# Redesigning a minibinder for a bacterial sulfotransferase

The target is a sulfotransferase family protein from Roseobacteraceae, possibly a single domain of it. Its site combines a charged helix with loops that offer backbone groups and hydrophobic side chains.

Target sequence: MRDTILTDLAGTGWAIRHSGSAPKRFQVMGERSSGTNFVKRLIDGNTWLGNSEVLGWKHGVPGMLAIPADFTVVCTFRAADAWALSMHAKPWHARPPLQALGFSDFIRAPWDSRIDRPRYFPWAEAPEFRGQPLQADRHPITGAMFRDLFELRAVKMAVLLSFAIRHSSCVFLRMEAVQAAPEAFLADLRAGLALPATDTAYKPVTKRLGAKFKPAVMTRPETPAEMPEADRAWMRERLDLGVEEAMGYTY

Starting minibinder, 69 residues: FKEILEALKENNGTEGIFALELANDYRYAIRGGKLSKEEKKELFEAIKEKYADVLSEEIEDDLEFFFFN

Modelled complex:
Amino acid sequence: MRDTILTDLAGTGWAIRHSGSAPKRFQVMGERSSGTNFVKRLIDGNTWLGNSEVLGWKHGVPGMLAIPADFTVVCTFRAADAWALSMHAKPWHARPPLQALGFSDFIRAPWDSRIDRPRYFPWAEAPEFRGQPLQADRHPITGAMFRDLFELRAVKMAVLLSFAIRHSSCVFLRMEAVQAAPEAFLADLRAGLALPATDTAYKPVTKRLGAKFKPAVMTRPETPAEMPEADRAWMRERLDLGVEEAMGYTY
Amino acid sequence: FKEILEALKENNGTEGIFALELANDYRYAIRGGKLSKEEKKELFEAIKEKYADVLSEEIEDDLEFFFFN
Repeated sequence: MRDTILTDLAGTGWAIRHSGSAPKRFQVMGERSSGTNFVKRLIDGNTWLGNSEVLGWKHGVPGMLAIPADFTVVCTFRAADAWALSMHAKPWHARPPLQALGFSDFIRAPWDSRIDRPRYFPWAEAPEFRGQPLQADRHPITGAMFRDLFELRAVKMAVLLSFAIRHSSCVFLRMEAVQAAPEAFLADLRAGLALPATDTAYKPVTKRLGAKFKPAVMTRPETPAEMPEADRAWMRERLDLGVEEAMGYTY
Repeated sequence: FKEILEALKENNGTEGIFALELANDYRYAIRGGKLSKEEKKELFEAIKEKYADVLSEEIEDDLEFFFFN
């Protein structure tokens, strides 16, 4: 099962695994800067599936024990180097000292995030949660901060892929592939989930999406245009390269 | 329209995620063309007002997309 999922991800760029009753709802799960808003709008605008956030914070380590039978879980991935640059450019929920680091130090630092605005986290509505550790952004086994950005990536990728053995309706995708061929993705999605046709023509996602990042520090070191070679070498040491290659990413 | 407005009045949900769930309970009626643009706008504003203290920016954006796209 996991091997065929990775093969499809490397091939077309997405894998659809569904059995049971036709789904009614979906939630997109994936890291910050991994196309979650793009995919959410693409599916919401072009299918009868209803978008939901009830499975928990979309960027976090999912903690739900039971997934509703009428849900499809949609997991997004992005190439590690482009993702890391975007994370530095927009370090959502990172504490101020982490936001102030230059790129090389940033990717090597423990990922220290917190609940900066309770209303970003619909399940954590009380204002006294402000400043508390963002526990859904911590290691699911140890409870500790991830030691660096690429440990975070490796662990969260494994958790997302594990939905295949937890639930009967899952979609896995590379953001880049869906961006390159959104109508082909939608056709495969409709077929794989047995979705009814909509009345409307294809609706492309053309607008910038999601909330604007608001830094917690006055000035921030500039994100490089491309990953420096020393940082790329270090990234290769920290990634689960076997999984990255198997799903179609090379660095 | 009237059924959706009645459901809004009866729902005592205190969490912003329930605004999106409520809208999706009536997805076929709202996105299937049974409501006018004015009725969609009225419902959207009513939901925003009811959940104003608990809506995240992301859920508010999702609701806007839901009603008007």

At the start, the binder's helix 2 lies along the target loop from T47 to V54, while its helix 4 meets target K40, R41 and D44. All structures and binding changes here are computed rather than measured, and reflect how a model rates each variant's interface. Each design is made from the best design so far and compared with it.

## N24Y + R27S + Y28W

N24Y + R27S + Y28W, all in helix 2, is predicted to impair binding and is dropped. Originally, binder N24 hydrogen-bonds to the backbone of target N51, binder R27 engages target D44 and the adjoining loop, and binder Y28 rests against target W48. The variant cannot be placed reliably on the target. Serine is probably too short to replace arginine, but no swap can be blamed individually.

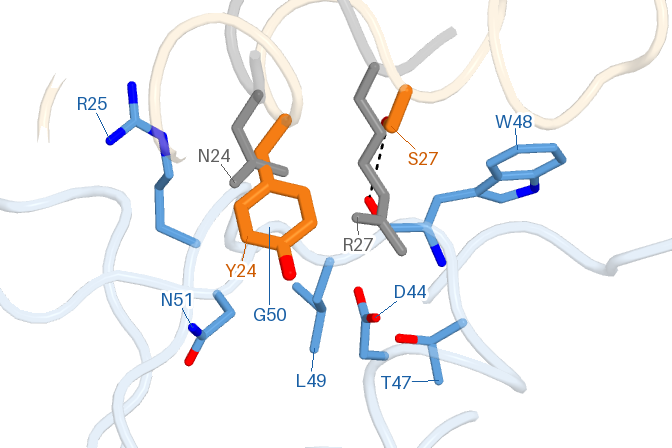
R27S and N24Y near target R25, D44, W48 and N51, with old side chains in gray, new ones in orange and target residues in blue. In every panel, a dashed line is a polar contact in that particular model; the text follows the consensus of the predictions, so the two can differ.

## Y28R

Y28R is expected to help binding and is carried forward. Either side chain lies against target W48, but arginine may add a cation–π attraction to the indole ring. Further away, binder E57 gains a salt bridge to target R117 and a backbone hydrogen bond with target R119, so the benefit need not be purely local.

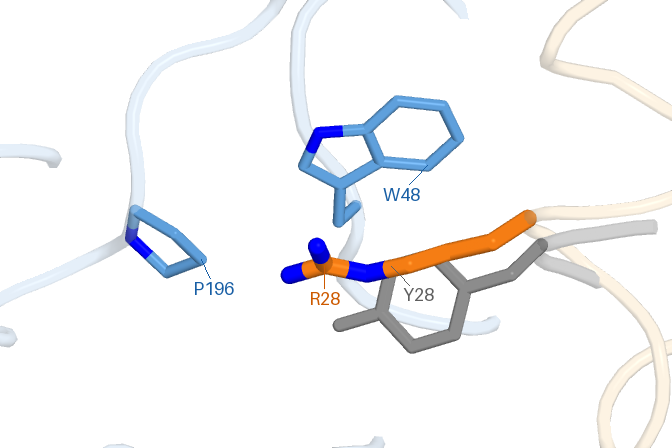
Y28R beside target W48 and P196.

## I17V + K34E

With I17V + K34E, the design is a better predicted binder, and both swaps stay. In helix 2, valine keeps isoleucine's contacts with target V54, P122 and W123, though not E53. Binder loop position 34 has no lasting contact in either form. The smaller residue at 17 may fit this hydrophobic patch more comfortably, although its effect is not isolated.

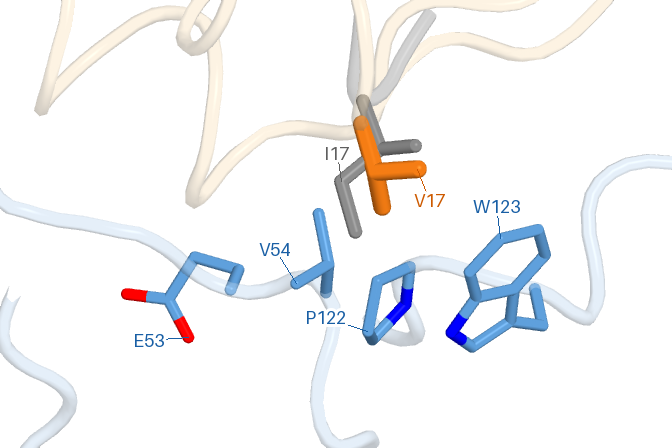
I17V among target E53, V54, P122 and W123.

## V54T + F66L

The binder swaps V54T + F66L are predicted to impair binding sharply and are not kept. Loop residue 54 only grazes the target, at R119 and E125 before and at P122 and E125 after. Residue 66, in helix 4, makes no stable contact either way. Binder A52 and L55 lose backbone hydrogen bonds to target R119, which may matter, but the swapped residues' own contacts explain little.

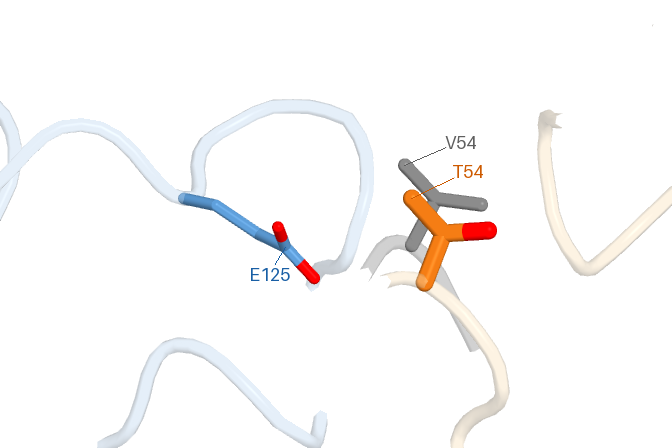
Binder V54T near target E125.

## F1M + E15Q + V54T

F1M + E15Q + V54T is predicted to improve binding and becomes the best design so far. Where glutamate at loop position 15 only brushes target W123, glutamine lies against it and hydrogen-bonds to its backbone. A neutral amide can donate a hydrogen bond, which a carboxylate cannot, and may be better tolerated near target E125. Binder residue 1 stays off the interface and binder T54 just reaches target A124, making E15Q the likeliest contributor, though unproven.

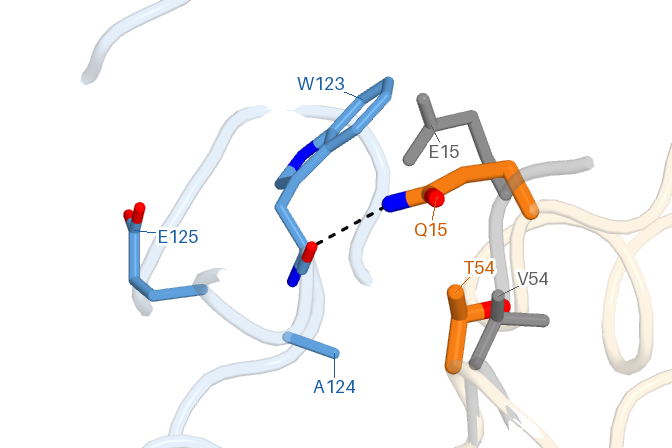
E15Q and V54T with target W123, A124 and E125.

## V17I + R28Y

V17I + R28Y gives a much poorer predicted binder and is discarded. Isoleucine retains contact with target V54 and P122 but loses E53 and W123, and binder Q15 and F18 also stop packing against that tryptophan. Tyrosine still meets target W48, without arginine's charge. Both reversions may contribute.

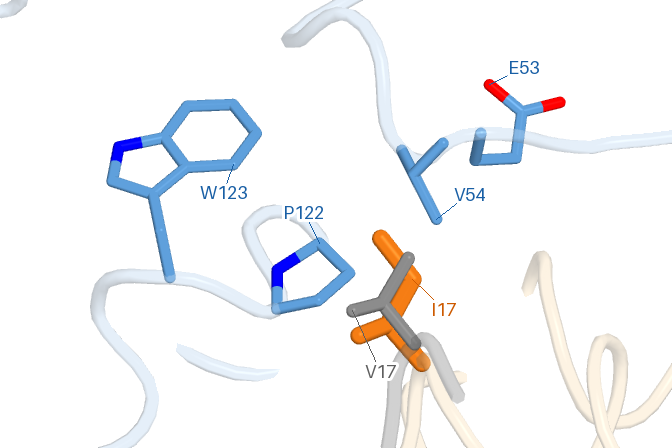
V17I with target E53, V54, P122 and W123.

## L22F + Y51W + F66L

Predicted binding is essentially unchanged by L22F + Y51W + F66L, and the swaps are not adopted. These positions, in helices 2, 3 and 4, have no persistent target contact before or after. Elsewhere, gains and losses may cancel: binder R31 picks up target D44 and W48, while binder V17 loses target P122 and W123.

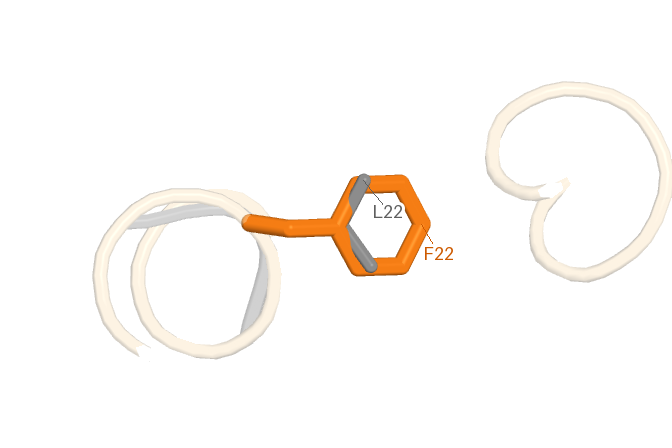
L22F, with no target residue close enough to draw.

## R27Y

R27Y is expected to hurt binding, so arginine stays. Binder R27 forms a salt bridge with target D44 and hydrogen-bonds to the backbone of target D44, T47, W48 and L49. Tyrosine engages only W48. The likely reason is that its hydroxyl cannot replace a charged guanidinium group, which donates hydrogen bonds in several directions.

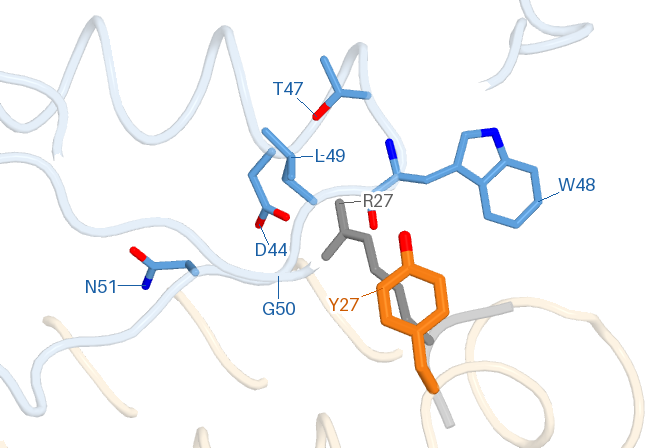
R27Y against target D44 and the loop from T47 to N51.

## Q15E + L22F + R28Y

Q15E + L22F + R28Y is predicted to impair binding greatly and is set aside. Glutamate at 15 gives up glutamine's packing and hydrogen bond with target W123. Binder residue 22 remains out of contact, and tyrosine replaces arginine against target W48. The result fits a preference for an amide at 15 and a cation at 28, without separating the two.

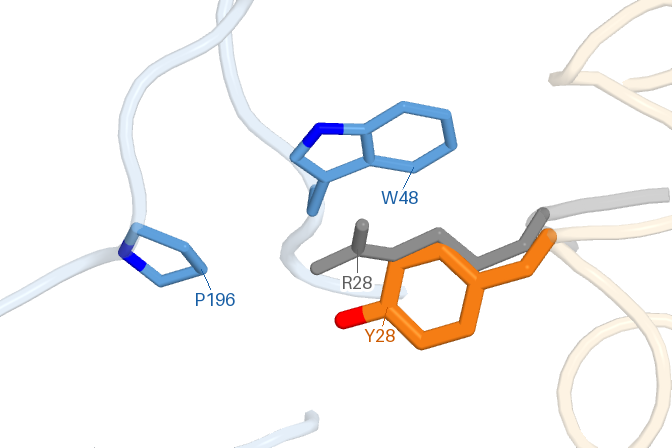
R28Y beside target W48 and P196.

## E58D

E58D, in helix 4, makes little difference to predicted binding, and glutamate is retained. Binder E58 forms salt bridges with target K40 and K58 but also lies near the acidic target E53. The shorter aspartate keeps only the bridge to K58, perhaps shedding about as much repulsion as attraction.

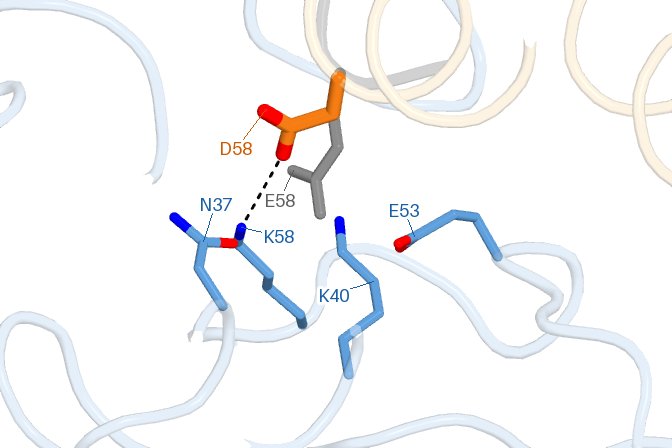
Binder E58D among target N37, K40, E53 and K58.

## R27F + R31H

The helix 2 swaps R27F + R31H yield a far poorer predicted binder and are dropped. No dependable bound arrangement emerges, so the new contacts are unknown. Phenylalanine's side chain can supply neither the salt bridge nor the hydrogen bonds of binder R27. That loss plausibly outweighs any relief from removing binder R31's charge near target K203.

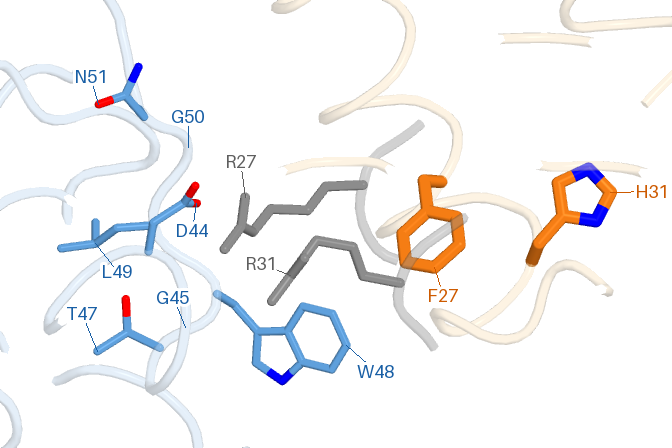
R27F and R31H laid onto the earlier design's pose, near target D44, G45 and W48.

## V17F

V17F is predicted to impair binding, and valine remains. Phenylalanine still touches target E53, V54 and P122, but target W123 loses its packing with binder residues 15, 17 and 18. Taken with the isoleucine designs, this suggests that side chains larger than valine disturb the fit around the tryptophan.

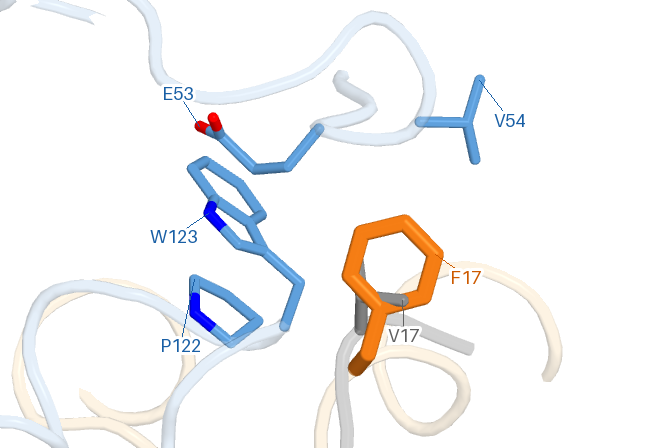
V17F among target E53, V54, P122 and W123.

## R27H

R27H makes a poorer predicted binder and is not kept. Like tyrosine, histidine holds on to target W48 but loses the salt bridge to target D44 and the other backbone hydrogen bonds. Shorter than arginine and mostly neutral, it probably lacks both the reach and the charge that suit this loop.

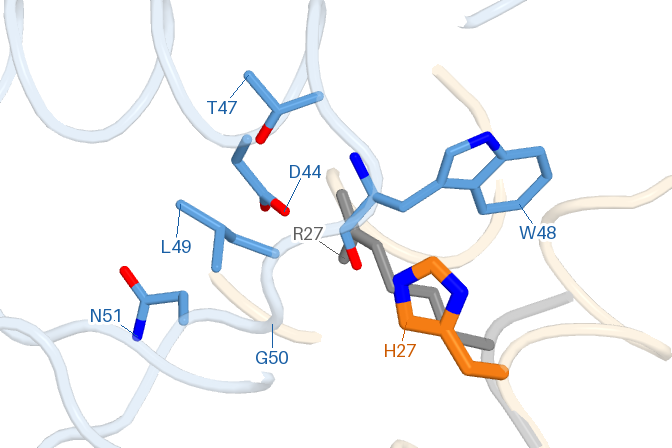
R27H facing target D44, T47, W48 and L49.

## L55H

L55H is expected to hurt binding severely, so leucine stays. This binder loop residue hydrogen-bonds through its backbone to target R119, whereas histidine makes no lasting contact. Binder Q15 and V17 also lose their packing against target W123. Since the original bond uses the main chain, leucine's side chain may act indirectly, by holding the loop in shape.

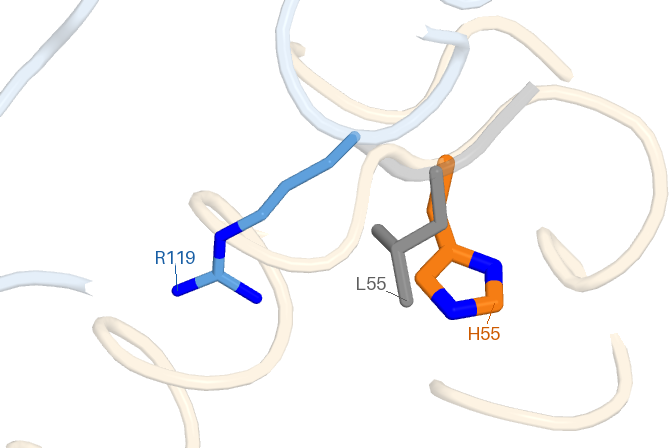
L55H near target R119.

## R28Y + D62E + N69G

R28Y + D62E + N69G is predicted to impair binding strongly and is discarded. In helix 4, glutamate at 62 preserves aspartate's salt bridges to target K40 and R41, but its longer side chain brings negative charge near target D44. Glycine at the binder's end loses a backbone hydrogen bond to target K203, and R28Y again removes the cation beside target W48. Any of these could contribute.

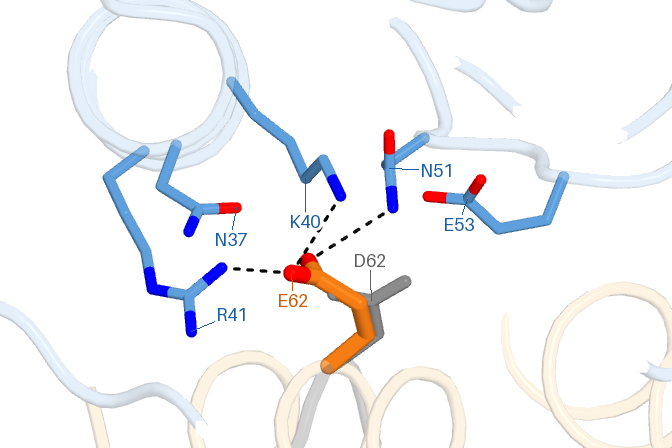
D62E with target K40, R41, N51 and E53.

## V17I + R28Y + S56D

With V17I + R28Y + S56D, the design is a much poorer predicted binder and is set aside. Binder loop residue 56 trades contact with target P122 for a salt bridge to target R119. Binder Y28 stays against target W48, but binder I17 leaves the hydrophobic patch and merely skims target E53. Binder E58 gains salt bridges to target R117 and R119, suggesting a shifted interface whose new charge pairs do not repay what is lost.

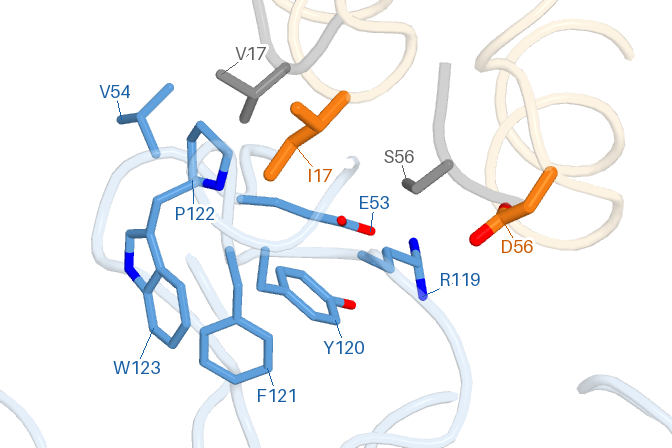
V17I and S56D with target E53, V54, R119, P122 and W123.

## E21D + R31I

E21D + R31I, in helix 2, is expected to hurt binding greatly and is dropped. Aspartate at 21 keeps the polar bonds to target R25 and S52 but no longer rests on target V54. Isoleucine at 31 removes a positive charge near target K203 and touches target W48. Glutamate's extra length may matter for packing, though these modest contact changes do not fully explain the result or single out either swap.

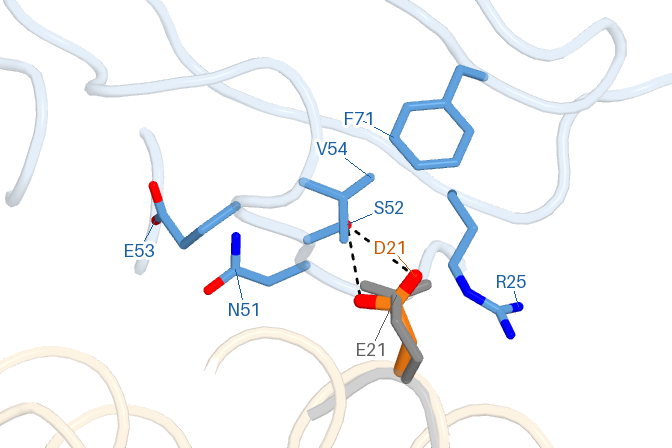
E21D among target R25, S52 and V54.

## G13E + F18Y + Y51W

G13E + F18Y + Y51W is predicted to improve binding, and the swaps are kept. In helix 2, phenylalanine at 18 touches target V54 and W123, while tyrosine touches only W123. Binder loop residue 13 and helix 3 residue 51 have no stable target contact before or after. The contacts do not explain this gain.

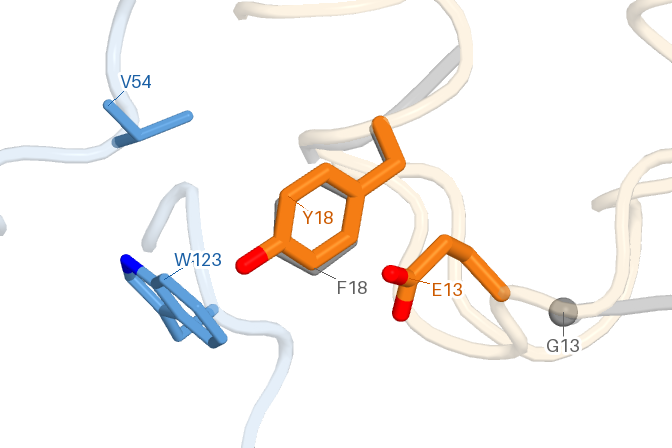
F18Y and G13E with target V54 and W123.

## The resulting design

The design that adds G13E + F18Y + Y51W is the best overall and a far better predicted binder than the start. In all, it carries F1M + G13E + E15Q + I17V + F18Y + Y28R + K34E + Y51W + V54T, and its interface is modelled with confidence.

Final sequence: MKEILEALKENNETQGVYALELANDYRRAIRGGELSKEEKKELFEAIKEKWADTLSEEIEDDLEFFFFN

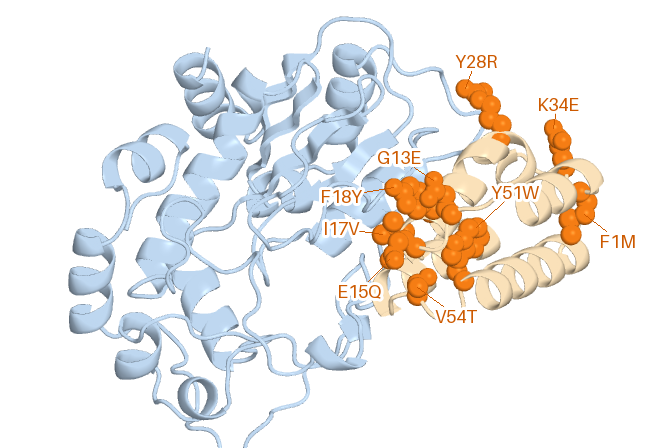
The final complex, with the target in pale blue, the binder in pale orange and side chains that differ from the start as orange spheres.

## What this target wants from a binder

The predictions favor arginine at binder position 27, bonding to target D44 and the neighboring loop backbone, and arginine at 28, against target W48. At the patch formed by target V54, P122 and W123, they favor a compact valine at binder position 17. Glutamine at 15 and tyrosine at 18 complete that packing, although each arrives alongside other swaps.

The favored design also pairs acidic side chains with basic ones: binder E21 and D25 with target R25, binder E57 with target R117, binder E58 with target K58, and binder D62 with target K40 and R41. Position 58 accepts either acid. Leucine is preferred to histidine at binder position 55, where the backbone meets target R119.

The predictions argue against aromatic replacements at binder position 27, tyrosine at 28, extra bulk at 17 and, less certainly, a negative charge at 15. Added salt bridges do not ensure better predicted binding, and every design that loses the packing between binder residue 15 and target W123 fares worse.